The target is a bacterial protein with an N-terminal domain resembling that of the lysozyme inhibitor LprI, and the binder is an antibody Fv made of a VH and a VL. All structures and changes in binding described here are predicted by computation; none has been measured.

Target sequence: MSSFRHVVIAGLMAAIVQPVLAADEGLSQTFATCMDQAGGVTPSMVECMNAETERQDVRLNKTYKDIMAGLSPERKKQLQEAQRLWLKYRKANCDFYYDPDGGTIARVSANDCFMSATAARAKELEAFKQQE

Starting VH and VL, the first reference: VH: EVQLQESGPSLVKPSQTLSLTCSVTGDLFPFEHWSWIRKFPGNKLEYMGYIDFDDETIYHPSLKSRISITRDTSKNQYYLQLNSVTTEDTATYYCASTDRGVWGAGTTVTVSS VL: DIVLTQSPATLSVTPGDSVSLSCRASQSVSDDLHWYQQKSHESPRLLIKYASIRASGIPSRFSGSGSGTDFTLSINSVETEDFGMYFCQQSRSDPYTFGGGTKLEIK

A model of the two together, with the target as the first chain:
Amino acid sequence: MSSFRHVVIAGLMAAIVQPVLAADEGLSQTFATCMDQAGGVTPSMVECMNAETERQDVRLNKTYKDIMAGLSPERKKQLQEAQRLWLKYRKANCDFYYDPDGGTIARVSANDCFMSATAARAKELEAFKQQE
Amino acid sequence: EVQLQESGPSLVKPSQTLSLTCSVTGDLFPFEHWSWIRKFPGNKLEYMGYIDFDDETIYHPSLKSRISITRDTSKNQYYLQLNSVTTEDTATYYCASTDRGVWGAGTTVTVSS
Amino acid sequence: DIVLTQSPATLSVTPGDSVSLSCRASQSVSDDLHWYQQKSHESPRLLIKYASIRASGIPSRFSGSGSGTDFTLSINSVETEDFGMYFCQQSRSDPYTFGGGTKLEIK
Repeated sequence: MSSFRHVVIAGLMAAIVQPVLAADEGLSQTFATCMDQAGGVTPSMVECMNAETERQDVRLNKTYKDIMAGLSPERKKQLQEAQRLWLKYRKANCDFYYDPDGGTIARVSANDCFMSATAARAKELEAFKQQE
Repeated sequence: EVQLQESGPSLVKPSQTLSLTCSVTGDLFPFEHWSWIRKFPGNKLEYMGYIDFDDETIYHPSLKSRISITRDTSKNQYYLQLNSVTTEDTATYYCASTDRGVWGAGTTVTVSS
Repeated sequence: DIVLTQSPATLSVTPGDSVSLSCRASQSVSDDLHWYQQKSHESPRLLIKYASIRASGIPSRFSGSGSGTDFTLSINSVETEDFGMYFCQQSRSDPYTFGGGTKLEIK
């Protein structure tokens, strides 16, 4: 649930309950350069997205490990369960975007889904780590 | 980055249990599938099964009654047990992270009287 | 089980030739088809994942194409280091399966 958010501040230091903003997922400059060089050529764009997904997986796993190291046993279990469900959701959701009848555009859509979902989750966990 | 190494006996008698260990070092990802694959004489590869991050396992149906894949995350080790082996289980056994395309060096196991 | 049939079983070529290796699946595997190279006394090395994506560090002379049931690994200008076995593997349906392999050898 990405509850964006109409935040009402009631005189406390703002408890900013922002949903994770989708506008900046923290995709790398390497990805941006790769896509410029791909020039709209589908196999090249998919290669760029796959490479970026691998980088975003590293980012996500590092942040997850850092958070886990600081959590109580009960909180570790909660985060682990949330992450297990998220991984299954990402696969099911992004596989849905891969329409077997959709040609090369379906490949781009599916790979973009994996890349963007992974970056968004990494950003979400980073925001949690930095709170408090 | 990630390195895998199989260890275990090179010779096992028929009807015994084959037990192998995969030791993993380097940058570990807690959410990968860890696989056991074997290569028979004659270059035939068989995907034996895998264990995921939830400790859920998927086994080749022909092995399901006698295979077990488990792990110990505190030691970064993955285990294969194959019960009731026969000479047809003679093969080179590999552990792998197939999502990354990284394989161990392999260990050859001969099942013989 | 999904059967992967590789052809030809053996392909004899001179370095510099360009070649194509075939993998056919008994039912659709979508893009969940991967290519491995295995040289004598070595572990398999991932070349192509998801039909067409080169793995990290794989030279651009290797490329993959296809979807569904028919897949091709192409090697443009074979080098002496490319000789060995090539396997396809599907990860669409359990159990995952491998093809029987193509041996690429020097003519």

Residues are numbered sequentially along each chain. The site lies mostly on target helices, with Y98 in a loop. It mixes nonpolar and aromatic surface (V58, Y64, L87) with charges of both signs (E47, E54, K65, R84, R107). In the starting model, VH F29, P30, F31 and F53 cover the first kind of surface, while VH D54 and VL D31, K49 and R54 pair with charges. VL I53 rests on V46 and N50.

What happens when VH F29V + P30R is combined with VL I53Q? In the reference, F29 packs against target V58 and N61, P30 against N61 and Y64, and I53 against V46 and N50.

The mutant ranks worse, so the reference stays. The model finds no reliable placement for it, and new contacts cannot be read. Two of the mutations put polar or charged groups where nonpolar ones sat, a likely handicap, but the three effects cannot be separated.

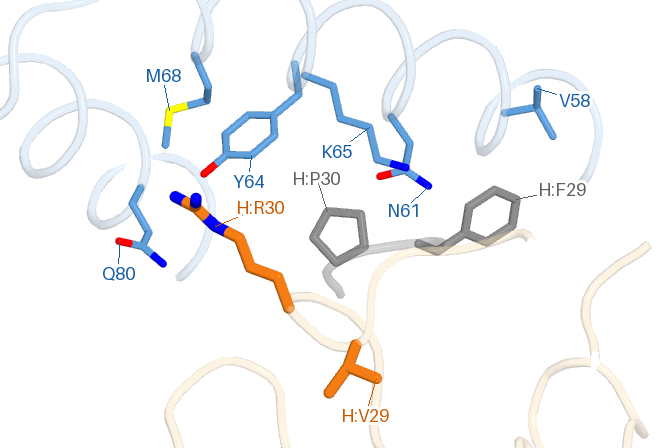
VH P30R and F29V laid onto the earlier design's pose, with the old side chains gray, the new ones orange and target residues including V58, N61, Y64 and K65 blue. Throughout, dashed lines are the polar contacts of just the one model drawn; the text counts only contacts that most of the models share.

Now take VH F31S + D54R with VL S30E. F31 packs on target Y64, Q83 and L87; D54 forms salt bridges with R84 and K88; S30 only grazes Y98. Does the reference survive this challenge?

It does: the mutant comes out behind in the prediction, again without a dependable pose. D54R places a positive charge where the target is already positive, and F31S removes an aromatic side chain. Either could plausibly hurt, and the mutant does not say which matters more.

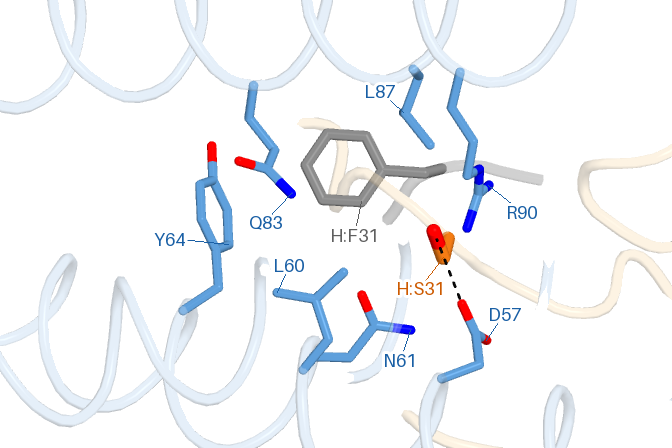
VH F31S, shown with target residues including N61, Y64, Q83 and L87.

Suppose only VL I53 changes, to aspartate: I53D. What does this test say about the spot beside target V46 and N50?

The modelled interface deteriorates, and the reference is kept. No trustworthy contacts emerge for D53. Because this mutation stands alone, the predicted loss belongs to it. A charged side chain probably suits the neighbourhood of V46 less well than a nonpolar one.

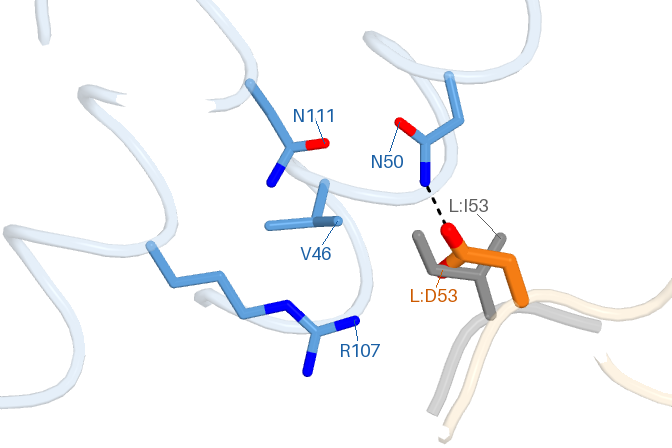
VL I53D, shown with target residues V46, N50, R107 and N111.

VL D31 makes a salt bridge with target R107. What if D31F gives up that charge for an aromatic ring?

Predicted binding is far stronger, and F31 enters the reference. The new side chain packs on both Y98 and R107. An aromatic ring can stack on tyrosine and also lie against arginine, which likely outweighs the lost ion pair. Elsewhere, VH R71 no longer sits close to the like-charged R84.

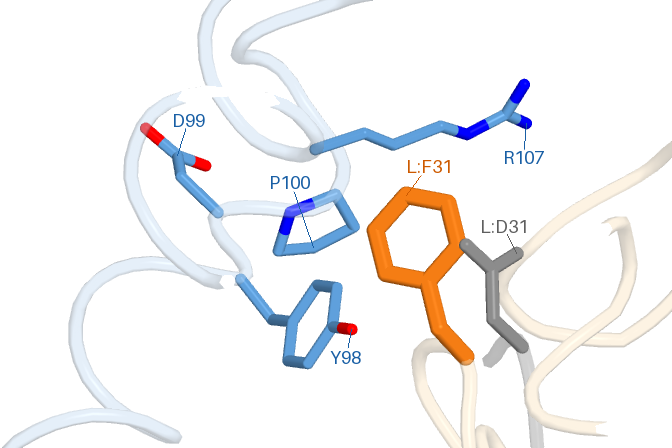
VL D31F, shown with target residues Y98, D99, P100 and R107.

Next comes a VH trio, P30L + F31P + F53Y. In the reference, P30 touches target N61, Y64 and K65, F31 touches Y64, Q83 and L87, and F53 lies on R84 and L87. Can these replacements hold the same surface?

The prediction says no: the mutant ranks far worse and is dropped. L30 keeps N61 and Y64, but P31 has only marginal contact with R84 and L87, and Y53 moves to R84 and K88. The whole binder shifts, and VH L28 loses its backbone H-bond to K65. Proline's lack of a large aromatic side chain may contribute, though the trio cannot be untangled.

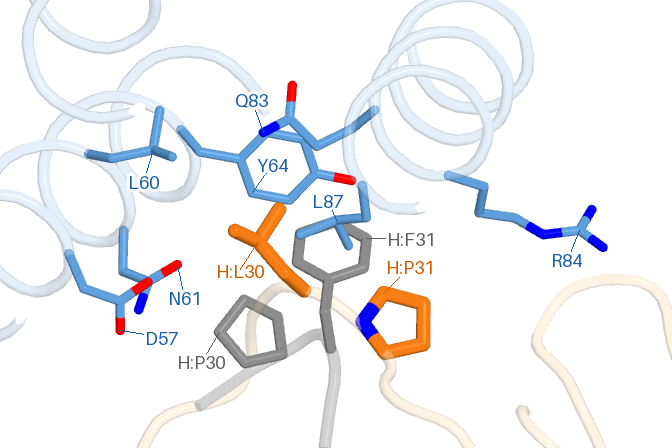
VH P30L and F31P, shown with target residues including N61, Y64, Q83, R84 and L87.

The side chain of VL S30 now H-bonds to the backbone of target Y98. Is that bond worth keeping, or can S30L replace it?

The prediction barely separates the two, so the reference stands. L30 has no lasting contact with the target, and VL R92 comes near the like-charged K91. The lost H-bond seems to carry little weight in the model.

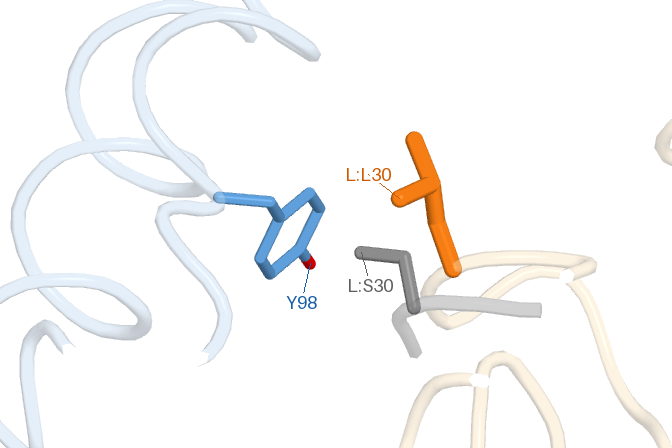
VL S30L, shown with target residue Y98.

What if S30L returns alongside VH L28T + F29L? L28 offers a backbone H-bond to target K65, and F29 packs on N61.

This time the mutant ranks better, and all three mutations are carried forward. T28 keeps the backbone bond and L29 keeps N61, while VL F31 loses its packing on R107. The listed contacts do not explain the gain. Since S30L alone made no clear difference, the VH pair probably matters, but its two members are not separated.

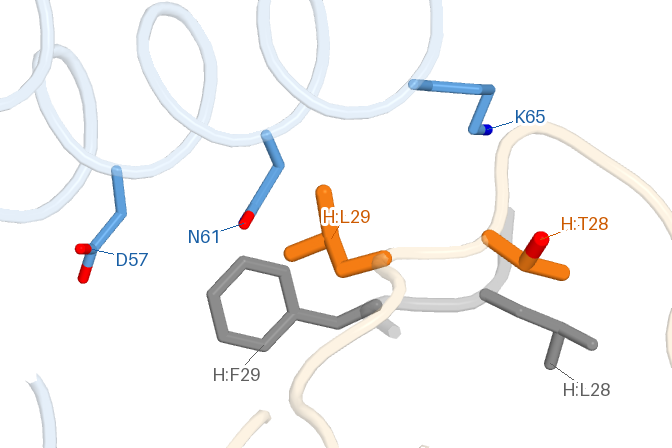
VH F29L and L28T, shown with target residues D57, N61 and K65.

VL D32 has a mixed position: it forms a salt bridge with target K91 but sits close to D95, another negative charge. VH H33 has no lasting target contact. How does VH H33K + VL D32Y fare?

It comes out ahead in the prediction and becomes the reference. Y32 packs on K91 and D95 and H-bonds to D95. VL F31 regains R107 and adds A110, while VL R54 loses its salt bridge with E47 and VL R92 its own with D95. K33 still makes no steady contact. Removing the negative charge beside D95 is a likely benefit, though H33K may also contribute.

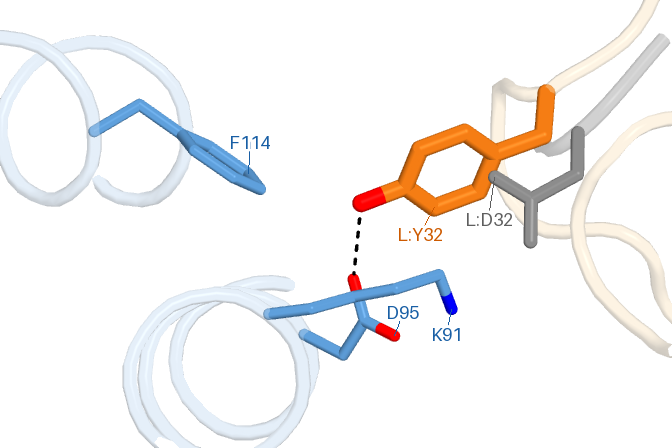
VL D32Y, shown with target residues K91, D95 and F114.

In this reference VL L30 packs on target D95 and Y98. Would a larger, aromatic group do more there, as L30F?

Hardly: predicted binding is essentially unchanged, and L30 remains. F30 touches the same two residues, and R92 again approaches K91. With the contacts alike, the extra size appears to bring nothing new.

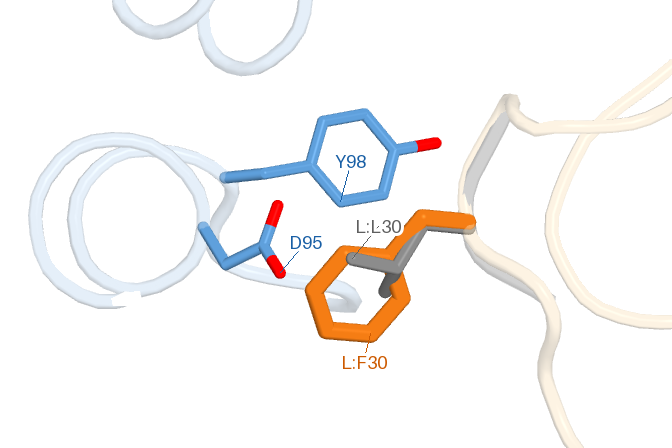
VL L30F, shown with target residues D95 and Y98.

Four mutations now arrive together: VH D27E + F31Y + F53L and VL Y50R. D27 pairs with target K65; F31 covers L60, N61, Y64, Q83 and L87; F53 covers Q80, Q83, R84 and L87; and Y50 gives a backbone H-bond to R107. Which contacts last?

Few do, and the mutant ranks far worse, leaving the reference alone. E27 keeps K65, but Y31 retains only L87 and an H-bond to N61, L53 scarcely meets R84, and R50 scarcely meets N50. Losing the aromatic ring at VH 53 is one likely cause, and a positive charge near R107 another, but neither is isolated.

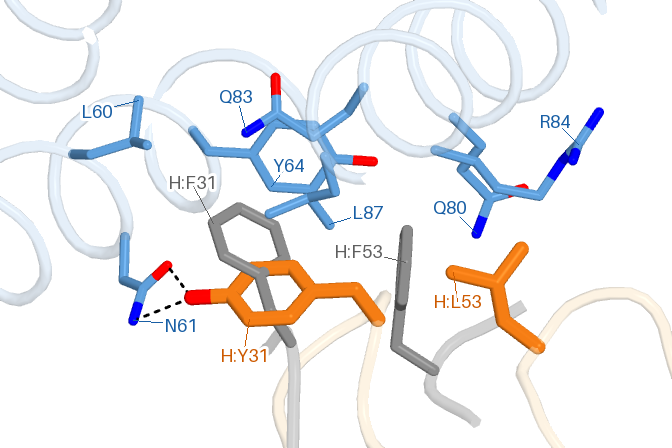
VH F31Y and F53L, shown with target residues including Y64, Q80, Q83, R84 and L87.

VH P30 packs on target N61, Y64 and K65. What changes if it is trimmed to alanine, P30A?

The modelled interface improves, and A30 joins the reference. It still packs on Y64 and K65, and now makes a backbone H-bond to N61, as does neighbouring F31. Proline has no backbone NH to donate, whereas alanine does and is also small, which may make this region more adaptable.

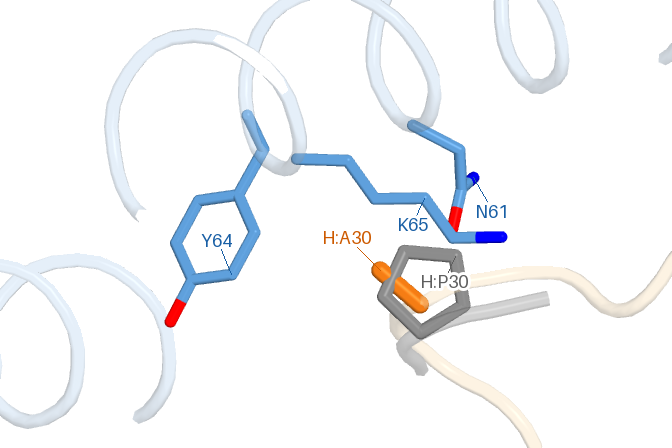
VH P30A, shown with target residues N61, Y64 and K65.

Consider VH L29Q + F31T with VL Y32K + R92L. L29 packs on target N61; F31 covers L60, N61, Y64, Q83 and L87 and has a backbone H-bond to N61; Y32 packs on K91 and D95 and H-bonds to D95; R92 offers K91 a backbone H-bond. Can more polar VH loops cope?

Not here: predicted binding is much weaker, and the reference holds. Q29 keeps N61 and L92 keeps its backbone bond. T31 H-bonds to N61 but packs only on Y64 and L87, while K32 gains a salt bridge with D95 at the price of sitting near K91. That like charge is a plausible cost, one of several possible.

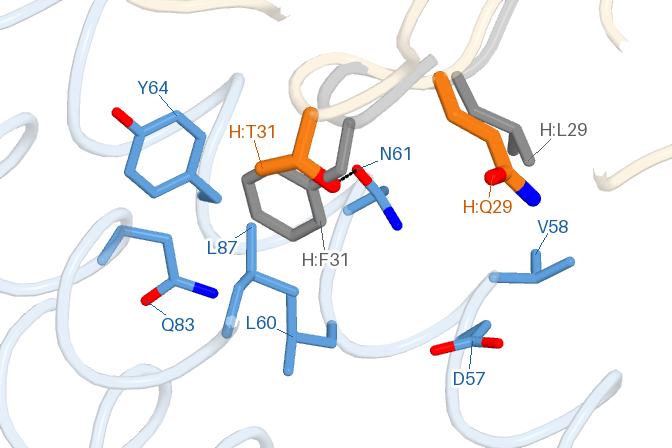
VH F31T and L29Q, shown with target residues including N61, Y64, Q83 and L87.

What does VH F31 contribute by itself? F31N tests it, with the same five target residues and the N61 backbone bond at stake.

The mutant ranks worse, so F31 stays. N31 packs only on L87, and VH F53 loses Q80. With nothing else mutated, the predicted loss can be assigned to this change. A polar side chain probably suits this partly nonpolar surface poorly.

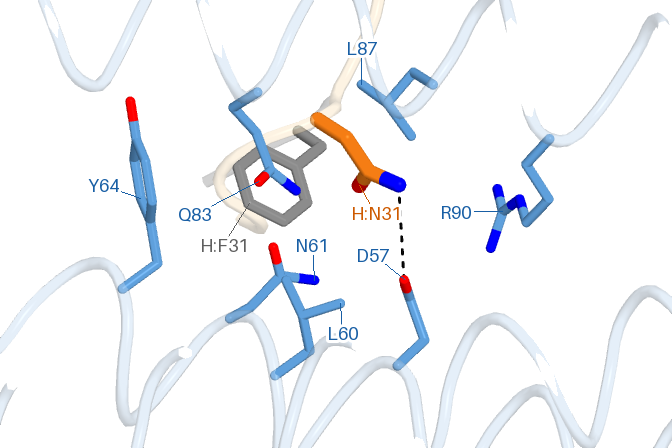
VH F31N, shown with target residues including L60, N61, Y64, Q83 and L87.

Now the same position becomes isoleucine, in VH F31I + D99K with VL S52T + S93D. D99 and S93 have no steady target contact, and S52 only brushes R107. Is an aromatic ring essential at VH 31?

Apparently not: the mutant shows a predicted gain, and all four mutations are adopted. I31 keeps its backbone H-bond to N61 and packs on N61, Y64 and Q83, though L60 and L87 drop away. K99 forms a salt bridge with D57, and T52 an H-bond to R107; D93 touches nothing steadily. The new opposite-charge pair is a likely help, but the credit remains shared.

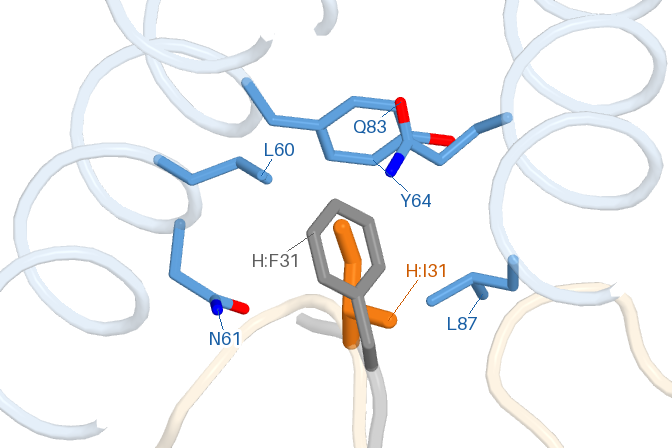
VH F31I, shown with target residues L60, N61, Y64, Q83 and L87.

This last reference is the overall best, with predicted binding far stronger than the starting design's. It carries VH L28T + F29L + P30A + F31I + H33K + D99K and VL S30L + D31F + D32Y + S52T + S93D.

Sequence of the best design, VH and VL: VH: EVQLQESGPSLVKPSQTLSLTCSVTGDTLAIEKWSWIRKFPGNKLEYMGYIDFDDETIYHPSLKSRISITRDTSKNQYYLQLNSVTTEDTATYYCASTKRGVWGAGTTVTVSS VL: DIVLTQSPATLSVTPGDSVSLSCRASQSVLFYLHWYQQKSHESPRLLIKYATIRASGIPSRFSGSGSGTDFTLSINSVETEDFGMYFCQQSRDDPYTFGGGTKLEIK

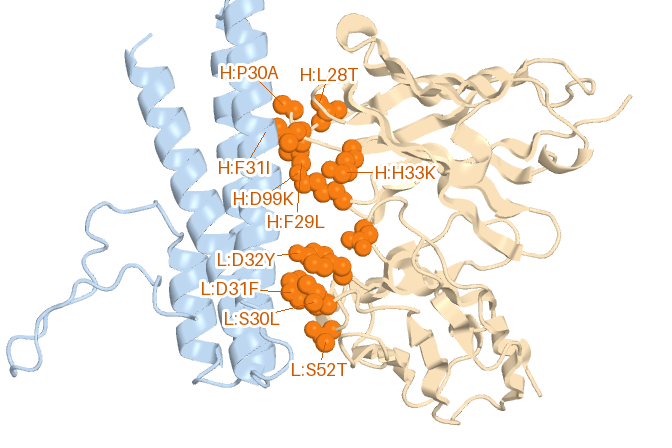
The whole complex, with the target pale blue, the binder pale orange and the side chains that differ from the start as orange spheres.

What, then, does this target want from a binder? The clearest predicted preference is an aromatic side chain at VL 31, against target Y98 and R107. VL 53 favors a nonpolar residue beside V46 and N50; aspartate alone is predicted to hurt. At VH 31, beside Y64 and Q83, phenylalanine and isoleucine both serve, whereas asparagine alone costs binding in the model. Small alanine is favored at VH 30, next to N61.

Other lessons are less certain, because the mutations came in groups. VH 53 seems best left as phenylalanine, over Y64, R84 and L87. Tyrosine at VL 32 appears to suit the mixed charges of K91 and D95. Acidic VH residues 52, 54 and 56 face R84, and VH K99 faces D57, so matching opposite charges looks sensible. VL K49, never varied, pairs with E54. VL 30 tolerates serine, leucine or phenylalanine with little predicted difference. What the predictions advise against is a polar or charged side chain on the nonpolar patches, and a charge placed beside its like.